# Substitutions in a minibinder against a DUF2922 domain-containing protein

The target is a bacterial DUF2922 domain-containing protein.

Target sequence: MASYLEMLFRNQADQLVTISVIDPRPDITPGDVEAVMDTIIAQNIFTSPGGDLVAKVQARVIERTYTWYNMS

Starting binder sequence: SLEGASFAELVRRARERNRRLIRTGEMDPSSAWEQLIRFLGAARMLRRIYANSSPAERRSAVRLLKAYRLANSNMPADISAALDELAAEQ

The two are predicted to dock like this:
């Protein structure tokens, strides 16, 4: 149903932090993802309780589907 | 909407939401990025917020929105075109 790009970072307290993008471009490349993550770090706009995001860890695309059963 | 809102106000809202999600250990798919795009709504709002913003905020807004457009398939076309015009101004 929906897909997500999850980008994993380390904050200043060395804790893992995830930033997501809904409906990522189907043609997004690993290079594109790296550039986005670098921008997130450089802009320092997304903070966390353990401080600002300082390092990239990894990224993944997640797809979720749902099956609904009618119970009436 | 907030009359006279700057990019700093949009960032403040995005950071607050992101802080809540990180505390729970998961990122809400409608996170900080979606908050920024939803608040804009249209190219006219982007231009207004840009006009209300400091030079540093303007540079940050352009870089962030370009990164969102690079990653996301759903940026509204009018906002995308306005982003290109504003980026060329810099």
């Amino acid at each position: 149903m929906a897909s997500y790009l999850e980008m994993l970072f380390r904050n200043q307290a060395d804790q893992l932090v995830t930033i997501s993008v809904i409906d990522p471009r189907p043609d997004i490349t690993p290079g594109d993802v790296e550039a986005v993550m670098d921008t997130i770090i450089a802009q320092n706009i997304f903070t966390s309780p353990g401080g600002d995001l300082v390092a990239k860890v990894q990224a993944r695309v997640i797809e979720r589907t749902y099956t609904w059963y009618n119970m009436s | 909407s907030l009359e006279g809102a700057s990019f700093a106000e949009l960032v403040r809202r995005a950071r607050e939401r992101n802080r809540r999600l990180i505390r729970t250990g998961e990122m809400d798919p409608s996170s900080a990025w979606e908050q920024l795009i939803r608040f804009l709504g249209a190219a006219r709002m982007l231009r207004r917020i840009y006009a209300n913003s400091s030079p540093a905020e303007r540079r940050s807004a352009v870089r962030l929105l370009k990164a969102y457009r690079l990653a996301n398939s759903n940026m509204p076309a009018d906002i995308s075109a306005a982003l290109d015009e504003l980026a060329a101004e810099q």

All structures and binding effects described here are computed predictions, not laboratory measurements.

## Round 1: alanine 71 to leucine

The binder's Ala71 rests on target Val21 and shares a backbone hydrogen bond with target Arg25. What does leucine do here?

Prediction: Affinity is expected to stay about the same, so the starting design remains the parent sequence, the best so far and the basis for the next substitution. Leu71 keeps both contacts and adds target Leu5, Met7, Ile28, Val33 and Val36. Contacts lost by binder Ala67 and Leu70 may offset the gain.

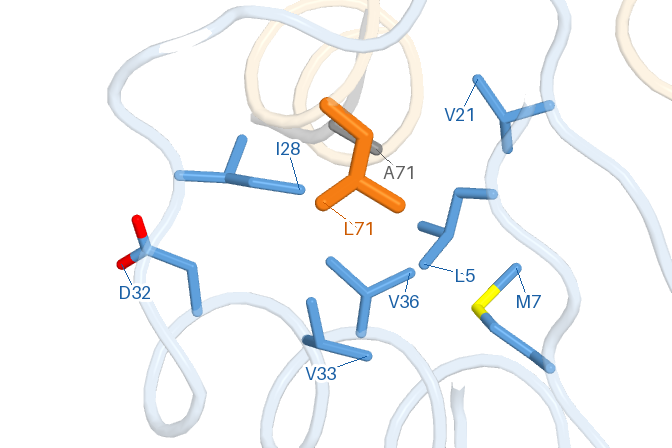
Alanine 71 (gray) to leucine (orange), with target residues in blue, including Leu5, Met7, Val21 and Val36. Only one of the repeated predictions is pictured each time, with dashes for its possible hydrogen bonds; the description keeps to bonds found in a majority of the models.

## Round 2: alanine 67 to tryptophan

Ala67, in the binder's fourth helix, lies against target Thr39. How does tryptophan fare?

Prediction: It is expected to reduce affinity and is dropped. Trp67 cannot be placed reliably, perhaps because its double ring needs more room than the site offers.

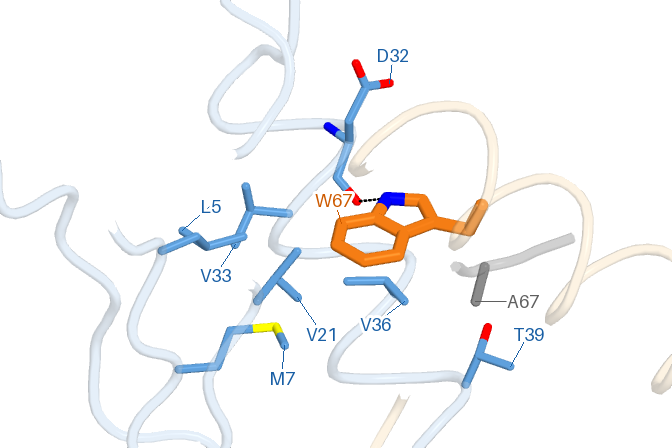
Alanine 67 to tryptophan, with target residues including Val21, Val36 and Thr39.

## Round 3: asparagine 72 to serine

In a binder loop, Asn72 touches target Val21 and hydrogen-bonds to the backbone of target Ile22. What follows from serine?

Prediction: Serine is expected to enhance affinity and enters the parent sequence. It only grazes the target from Val21 to Arg25, while binder Ala67 gains target Val36. A shorter side chain may let this region settle more comfortably.

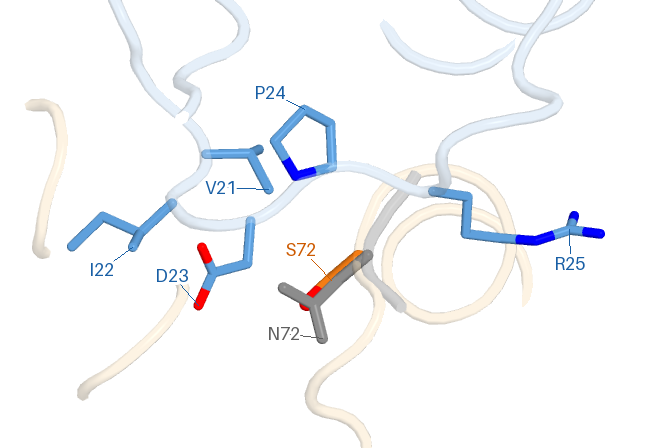
Asparagine 72 to serine, with target Val21 through Arg25.

## Round 4: leucine 70 to phenylalanine

Leu70, in the binder's fourth helix, sits against target Asp32 and Val36. How does an aromatic ring compare?

Prediction: Reduced affinity is expected, so leucine stays. Phe70 keeps Asp32 and its backbone hydrogen-bonds to target Arg25, but both it and binder Ala67 lose Val36. The rigid ring probably fits this target helix less well.

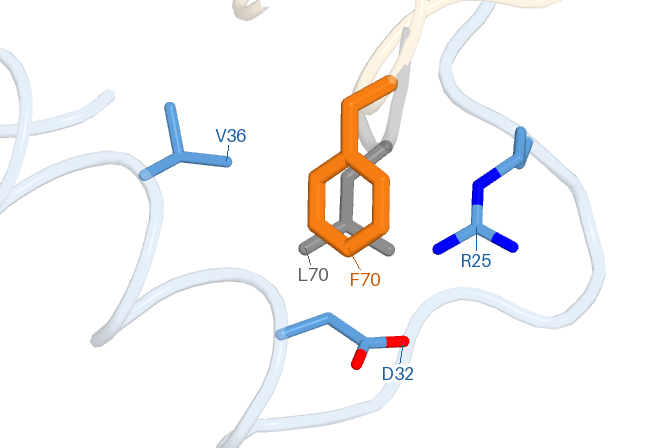
Leucine 70 to phenylalanine, with target Arg25, Asp32 and Val36.

## Round 5: alanine 67 to tryptophan

With Ser72 in place, binder Ala67 touches target Val36 and Thr39. What does tryptophan do in this setting?

Prediction: It is expected to reduce affinity sharply and is discarded. Again no reliable pose emerges, consistent with too little space between the binder and target helices.

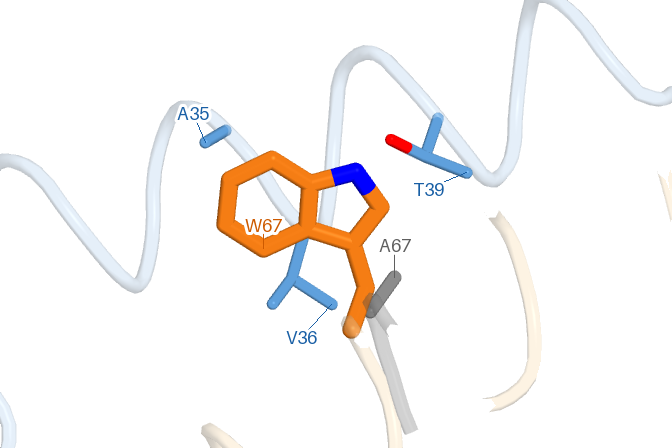
Alanine 67 to tryptophan, with target Ala35, Val36 and Thr39.

## Round 6: leucine 70 to glycine

Binder Leu70 contacts target Asp32 and Val36. What happens with glycine?

Prediction: The substitution is expected to reduce affinity, and the parent sequence stands. Gly70 makes only a backbone hydrogen bond to target Arg25. Lost packing and glycine's low helix propensity are both plausible causes.

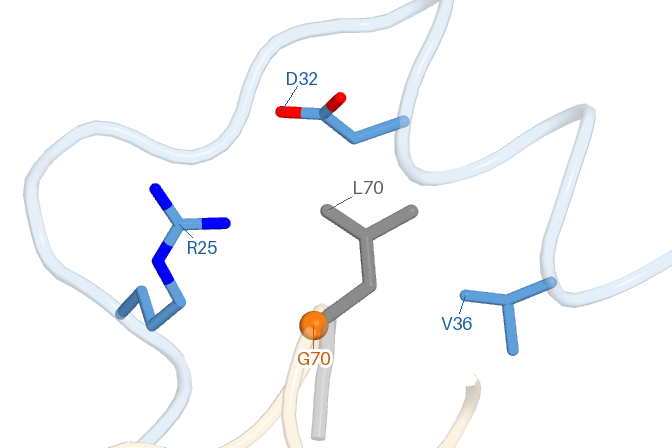
Leucine 70 to glycine, with target Arg25, Asp32 and Val36.

## Round 7: leucine 36 to alanine

Leu36, in the binder's second helix, just brushes target Ile45. What does shortening it to alanine do?

Prediction: Little change in affinity is expected, and leucine is retained. Ala36 has no stable target contact, but there is apparently little to lose at this stage.

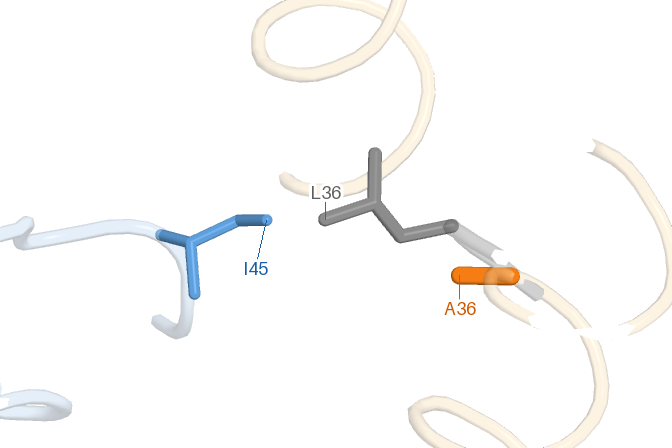
Leucine 36 to alanine, with target Ile45.

## Round 8: arginine 19 to threonine

Arg19, in the binder's first helix, lightly touches target Thr47. How does threonine compare?

Prediction: Affinity is expected to hold roughly steady, so arginine stays. Thr19 makes no lasting target contact, and giving up a marginal one probably costs little.

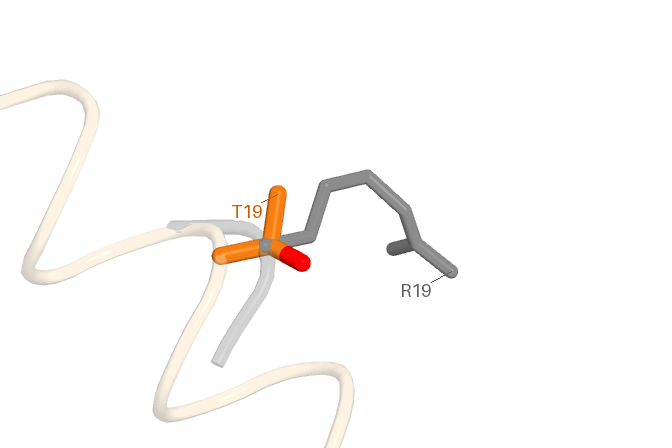
Arginine 19 to threonine, with the old binder overlaid on the new pose and no target residue near enough to draw.

## Round 9: tryptophan 33 to phenylalanine

From the binder's second helix, Trp33 meets target Val21, Val36, Ile40 and Phe46. What does a smaller ring do?

Prediction: Phenylalanine is expected to enhance affinity and is carried forward. It trades target Val36 for Ile19 and keeps the other three, while binder Ser30 gains target Thr18. The compact, wholly nonpolar ring may suit this hydrophobic pocket better.

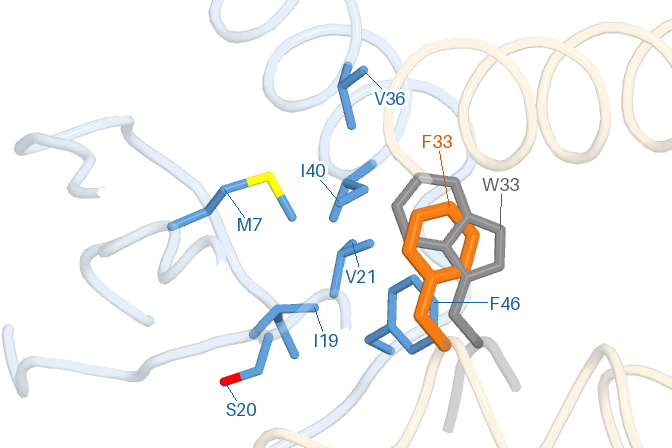
Tryptophan 33 to phenylalanine, with target residues including Ile19, Val21, Ile40 and Phe46.

## Round 10: arginine 19 to leucine

Binder Arg19 now rests on target Thr47. What is the effect of leucine?

Prediction: Enhanced affinity is expected, and Leu19 joins the parent sequence. It covers target Thr47, Ser48 and Pro49, probably giving this loop a better nonpolar partner than charged arginine or short threonine. Binder Phe7 and Leu36 also gain target Ile45 and Phe46, respectively.

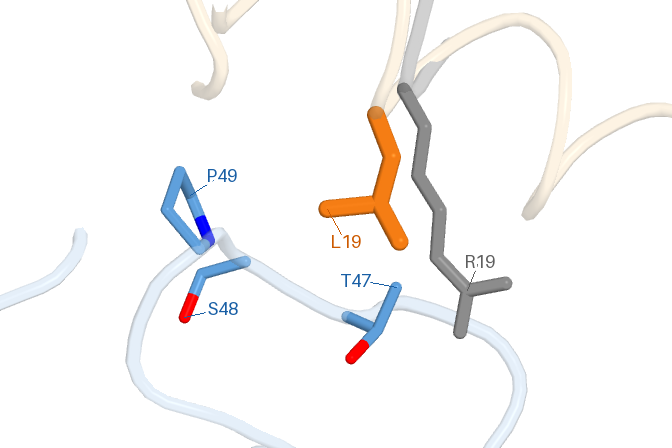
Arginine 19 to leucine, with target Thr47, Ser48 and Pro49.

## Round 11: arginine 69 to methionine

Arg69, in the binder's fourth helix, makes glancing contact with target Arg25. How does uncharged methionine fare?

Prediction: It is expected to reduce affinity and is not kept. Met69 likewise only skims Arg25, so the local contacts do not explain the result.

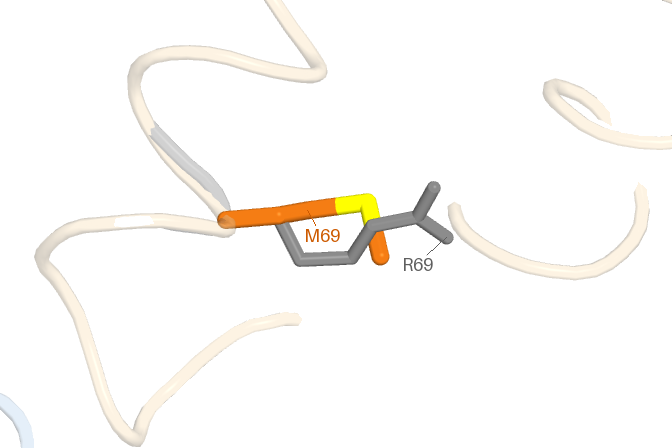
Arginine 69 to methionine, with no target residue near enough to draw.

## Round 12: serine 30 to lysine

Ser30, in the binder's second helix, touches target Thr18 and forms backbone hydrogen bonds with it and target Ser20. What does lysine change?

Prediction: Expected affinity is about level, so serine remains. Lys30 forms a salt bridge with target Glu6 but loses the backbone bond to Thr18. The two changes may cancel.

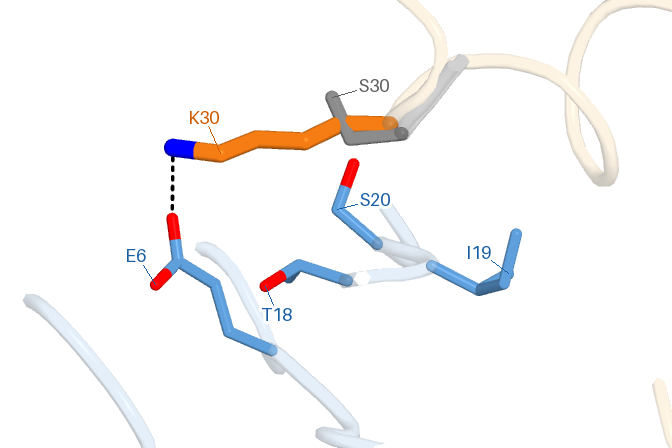
Serine 30 to lysine, with target Glu6, Thr18, Ile19 and Ser20.

## Round 13: phenylalanine 33 to histidine

Binder Phe33 sits among target Ile19, Val21, Ile40 and Phe46. How does histidine's ring compare?

Prediction: Histidine is expected to reduce affinity greatly and is rejected. It keeps only Ile40 and Phe46, and burying its polar nitrogens among hydrophobic side chains is probably costly.

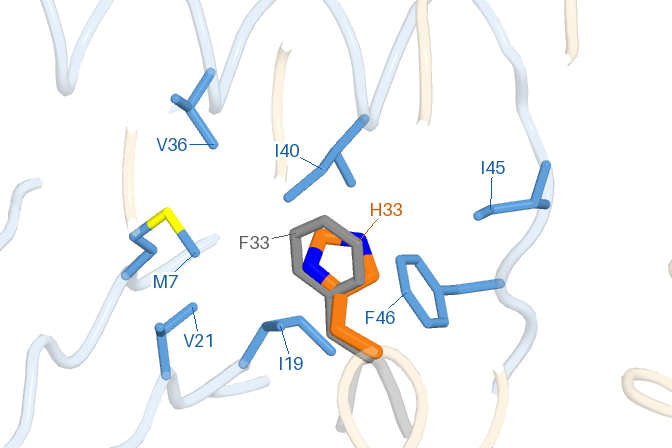
Phenylalanine 33 to histidine, with target residues including Ile19, Val21, Ile40 and Phe46.

## Round 14: glutamate 34 to methionine

Glu34, in the binder's second helix, lies against target Ile22 and hydrogen-bonds to its backbone. What happens with methionine?

Prediction: Glutamate stays, because the substitution is expected to reduce affinity. Met34 still touches Ile22 but lacks the hydrogen bond, a likely source of the cost. Binder Leu70 also loses a backbone bond to target Arg25.

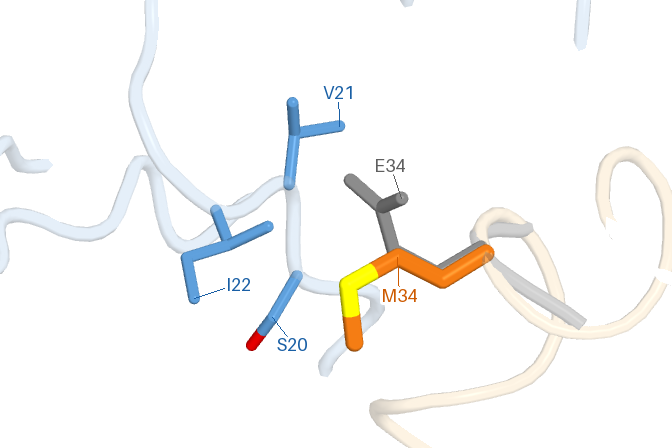
Glutamate 34 to methionine, with target Ser20, Val21 and Ile22.

## Round 15: arginine 23 to proline

Arg23, in the binder's first helix, scarcely reaches target Pro49. What does proline do?

Prediction: Proline is expected to reduce affinity and is set aside. It has no stable target contact, binder Leu19 and Ile22 both lose target Pro49, and Leu19 also loses target Ser48. Lacking a backbone amide hydrogen, proline may distort the helix that positions them.

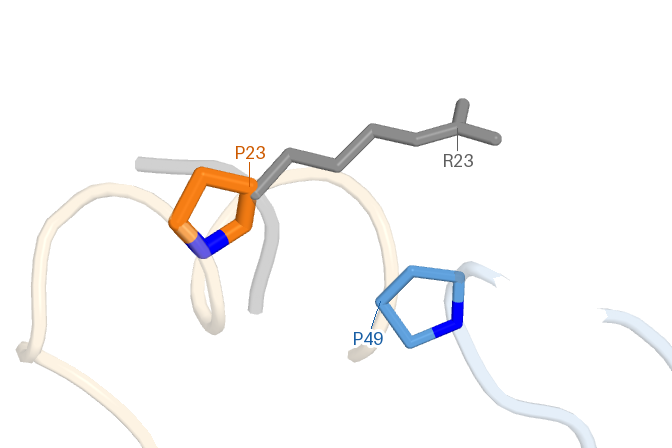
Arginine 23 to proline, with target Pro49.

## Round 16: serine 72 to asparagine

Binder Ser72 lightly skirts target Val21 through Arg25. How does asparagine behave in the current parent sequence?

Prediction: A large reduction in affinity is expected, so serine is kept. Asn72 regains target Val21 and the hydrogen bond to target Ile22. These contacts do not explain the drop, though accommodating the larger side chain may strain the loop.

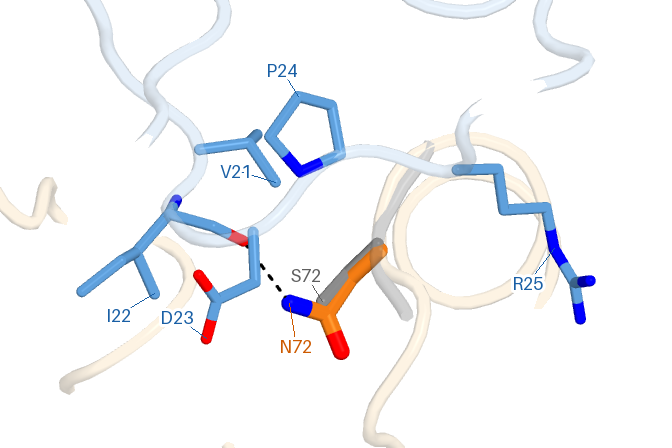
Serine 72 to asparagine, with target Val21 through Arg25.

## Round 17: phenylalanine 7 to leucine

Phe7, in the binder's first helix, leans on target Ile45. What follows from leucine?

Prediction: The change is expected to reduce affinity steeply and is dropped. Leu7 has no persistent target contact. The larger ring may matter for its reach or for supporting the binder's own fold.

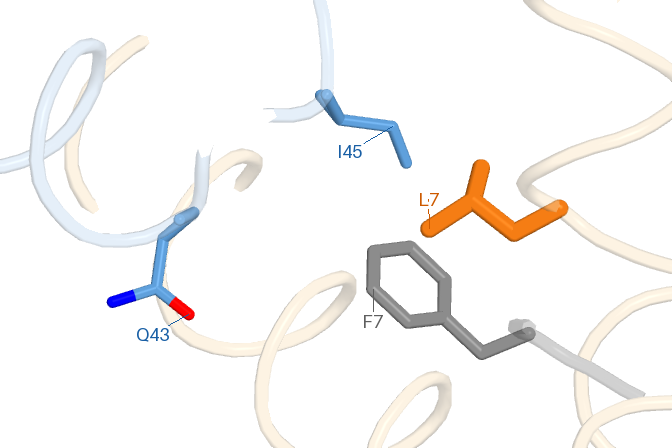
Phenylalanine 7 to leucine, with target Gln43 and Ile45.

## Round 18: leucine 64 to valine

Leu64, in the binder's fourth helix, contacts target Ile45. How does valine fare?

Prediction: Valine is expected to enhance affinity and becomes part of the parent sequence. It touches target Gln43 as well as Ile45, and binder Arg15 gains a hydrogen bond to the backbone of target Phe46. The shorter side chain may allow closer seating. Binder Phe7 loses Ile45, suggesting that its value goes beyond that contact.

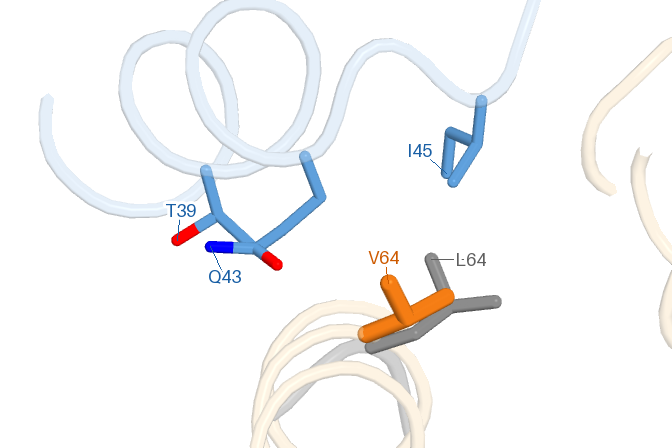
Leucine 64 to valine, with target Thr39, Gln43 and Ile45.

## Round 19: serine 72 to threonine

Binder Ser72 still makes only faint contact with target Val21 through Arg25. What does threonine's extra methyl group do?

Prediction: Affinity is expected to be essentially unchanged, and serine stays. Thr72 hydrogen-bonds to the backbone of target Ile22, as asparagine does, so asparagine's penalty probably reflects its size or shape more than that bond.

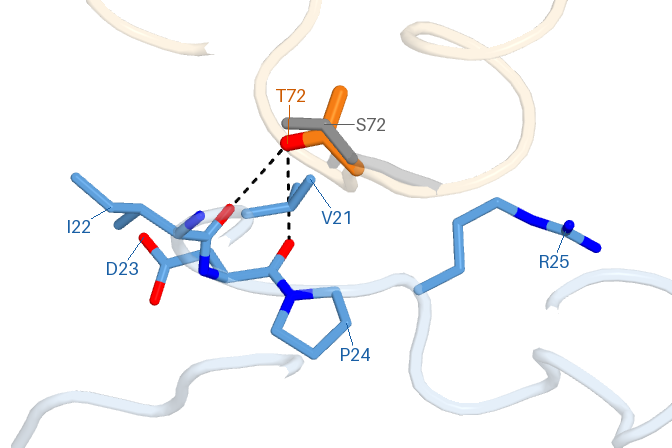
Serine 72 to threonine, with target Val21 through Arg25.

## What the predictions favor

The best design overall carries Leu19, Phe33, Val64 and Ser72, which together are expected to enhance affinity greatly over the start.

Final binder sequence: SLEGASFAELVRRARERNLRLIRTGEMDPSSAFEQLIRFLGAARMLRRIYANSSPAERRSAVRVLKAYRLASSNMPADISAALDELAAEQ

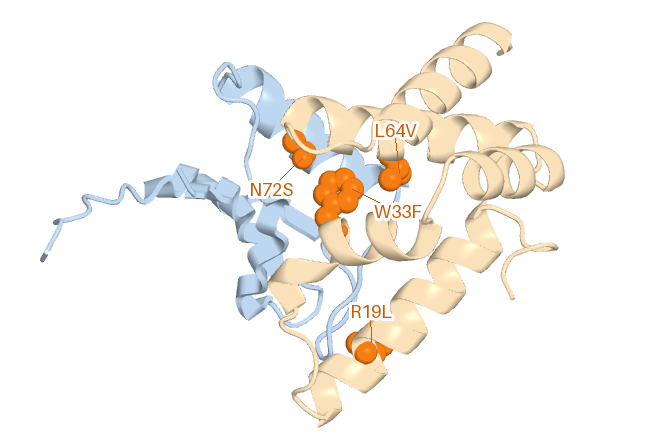
The final complex, with the target pale blue, the binder pale orange and side chains that differ from the start as orange spheres.

The predictions favor a compact, nonpolar aromatic ring at binder position 33, facing target Ile19, Ile40 and Phe46. Along the target stretch from Gln43 to Pro49, they prefer binder leucine at 19 and valine at 64. Binder Arg15, never varied, hydrogen-bonds to that stretch and forms a salt bridge with target Asp52.

Against the target helix bearing Asp32, Val36 and Thr39, the binder is predicted to do best with a small alanine at 67 and leucine at 70. Near target Ile22, the preferred binder residues are a hydrogen-bonding glutamate at 34 and serine or threonine at 72. Binder Phe7 and Arg69 are also favored, although their contacts do not fully explain why.

The predictions argue against bulk at binder position 67, histidine at 33, glycine or phenylalanine at 70, methionine at 34, asparagine at 72 and proline at 23. Extra contacts alone, as with binder Leu71, need not raise predicted affinity: this target appears to reward side chains that fit the available space.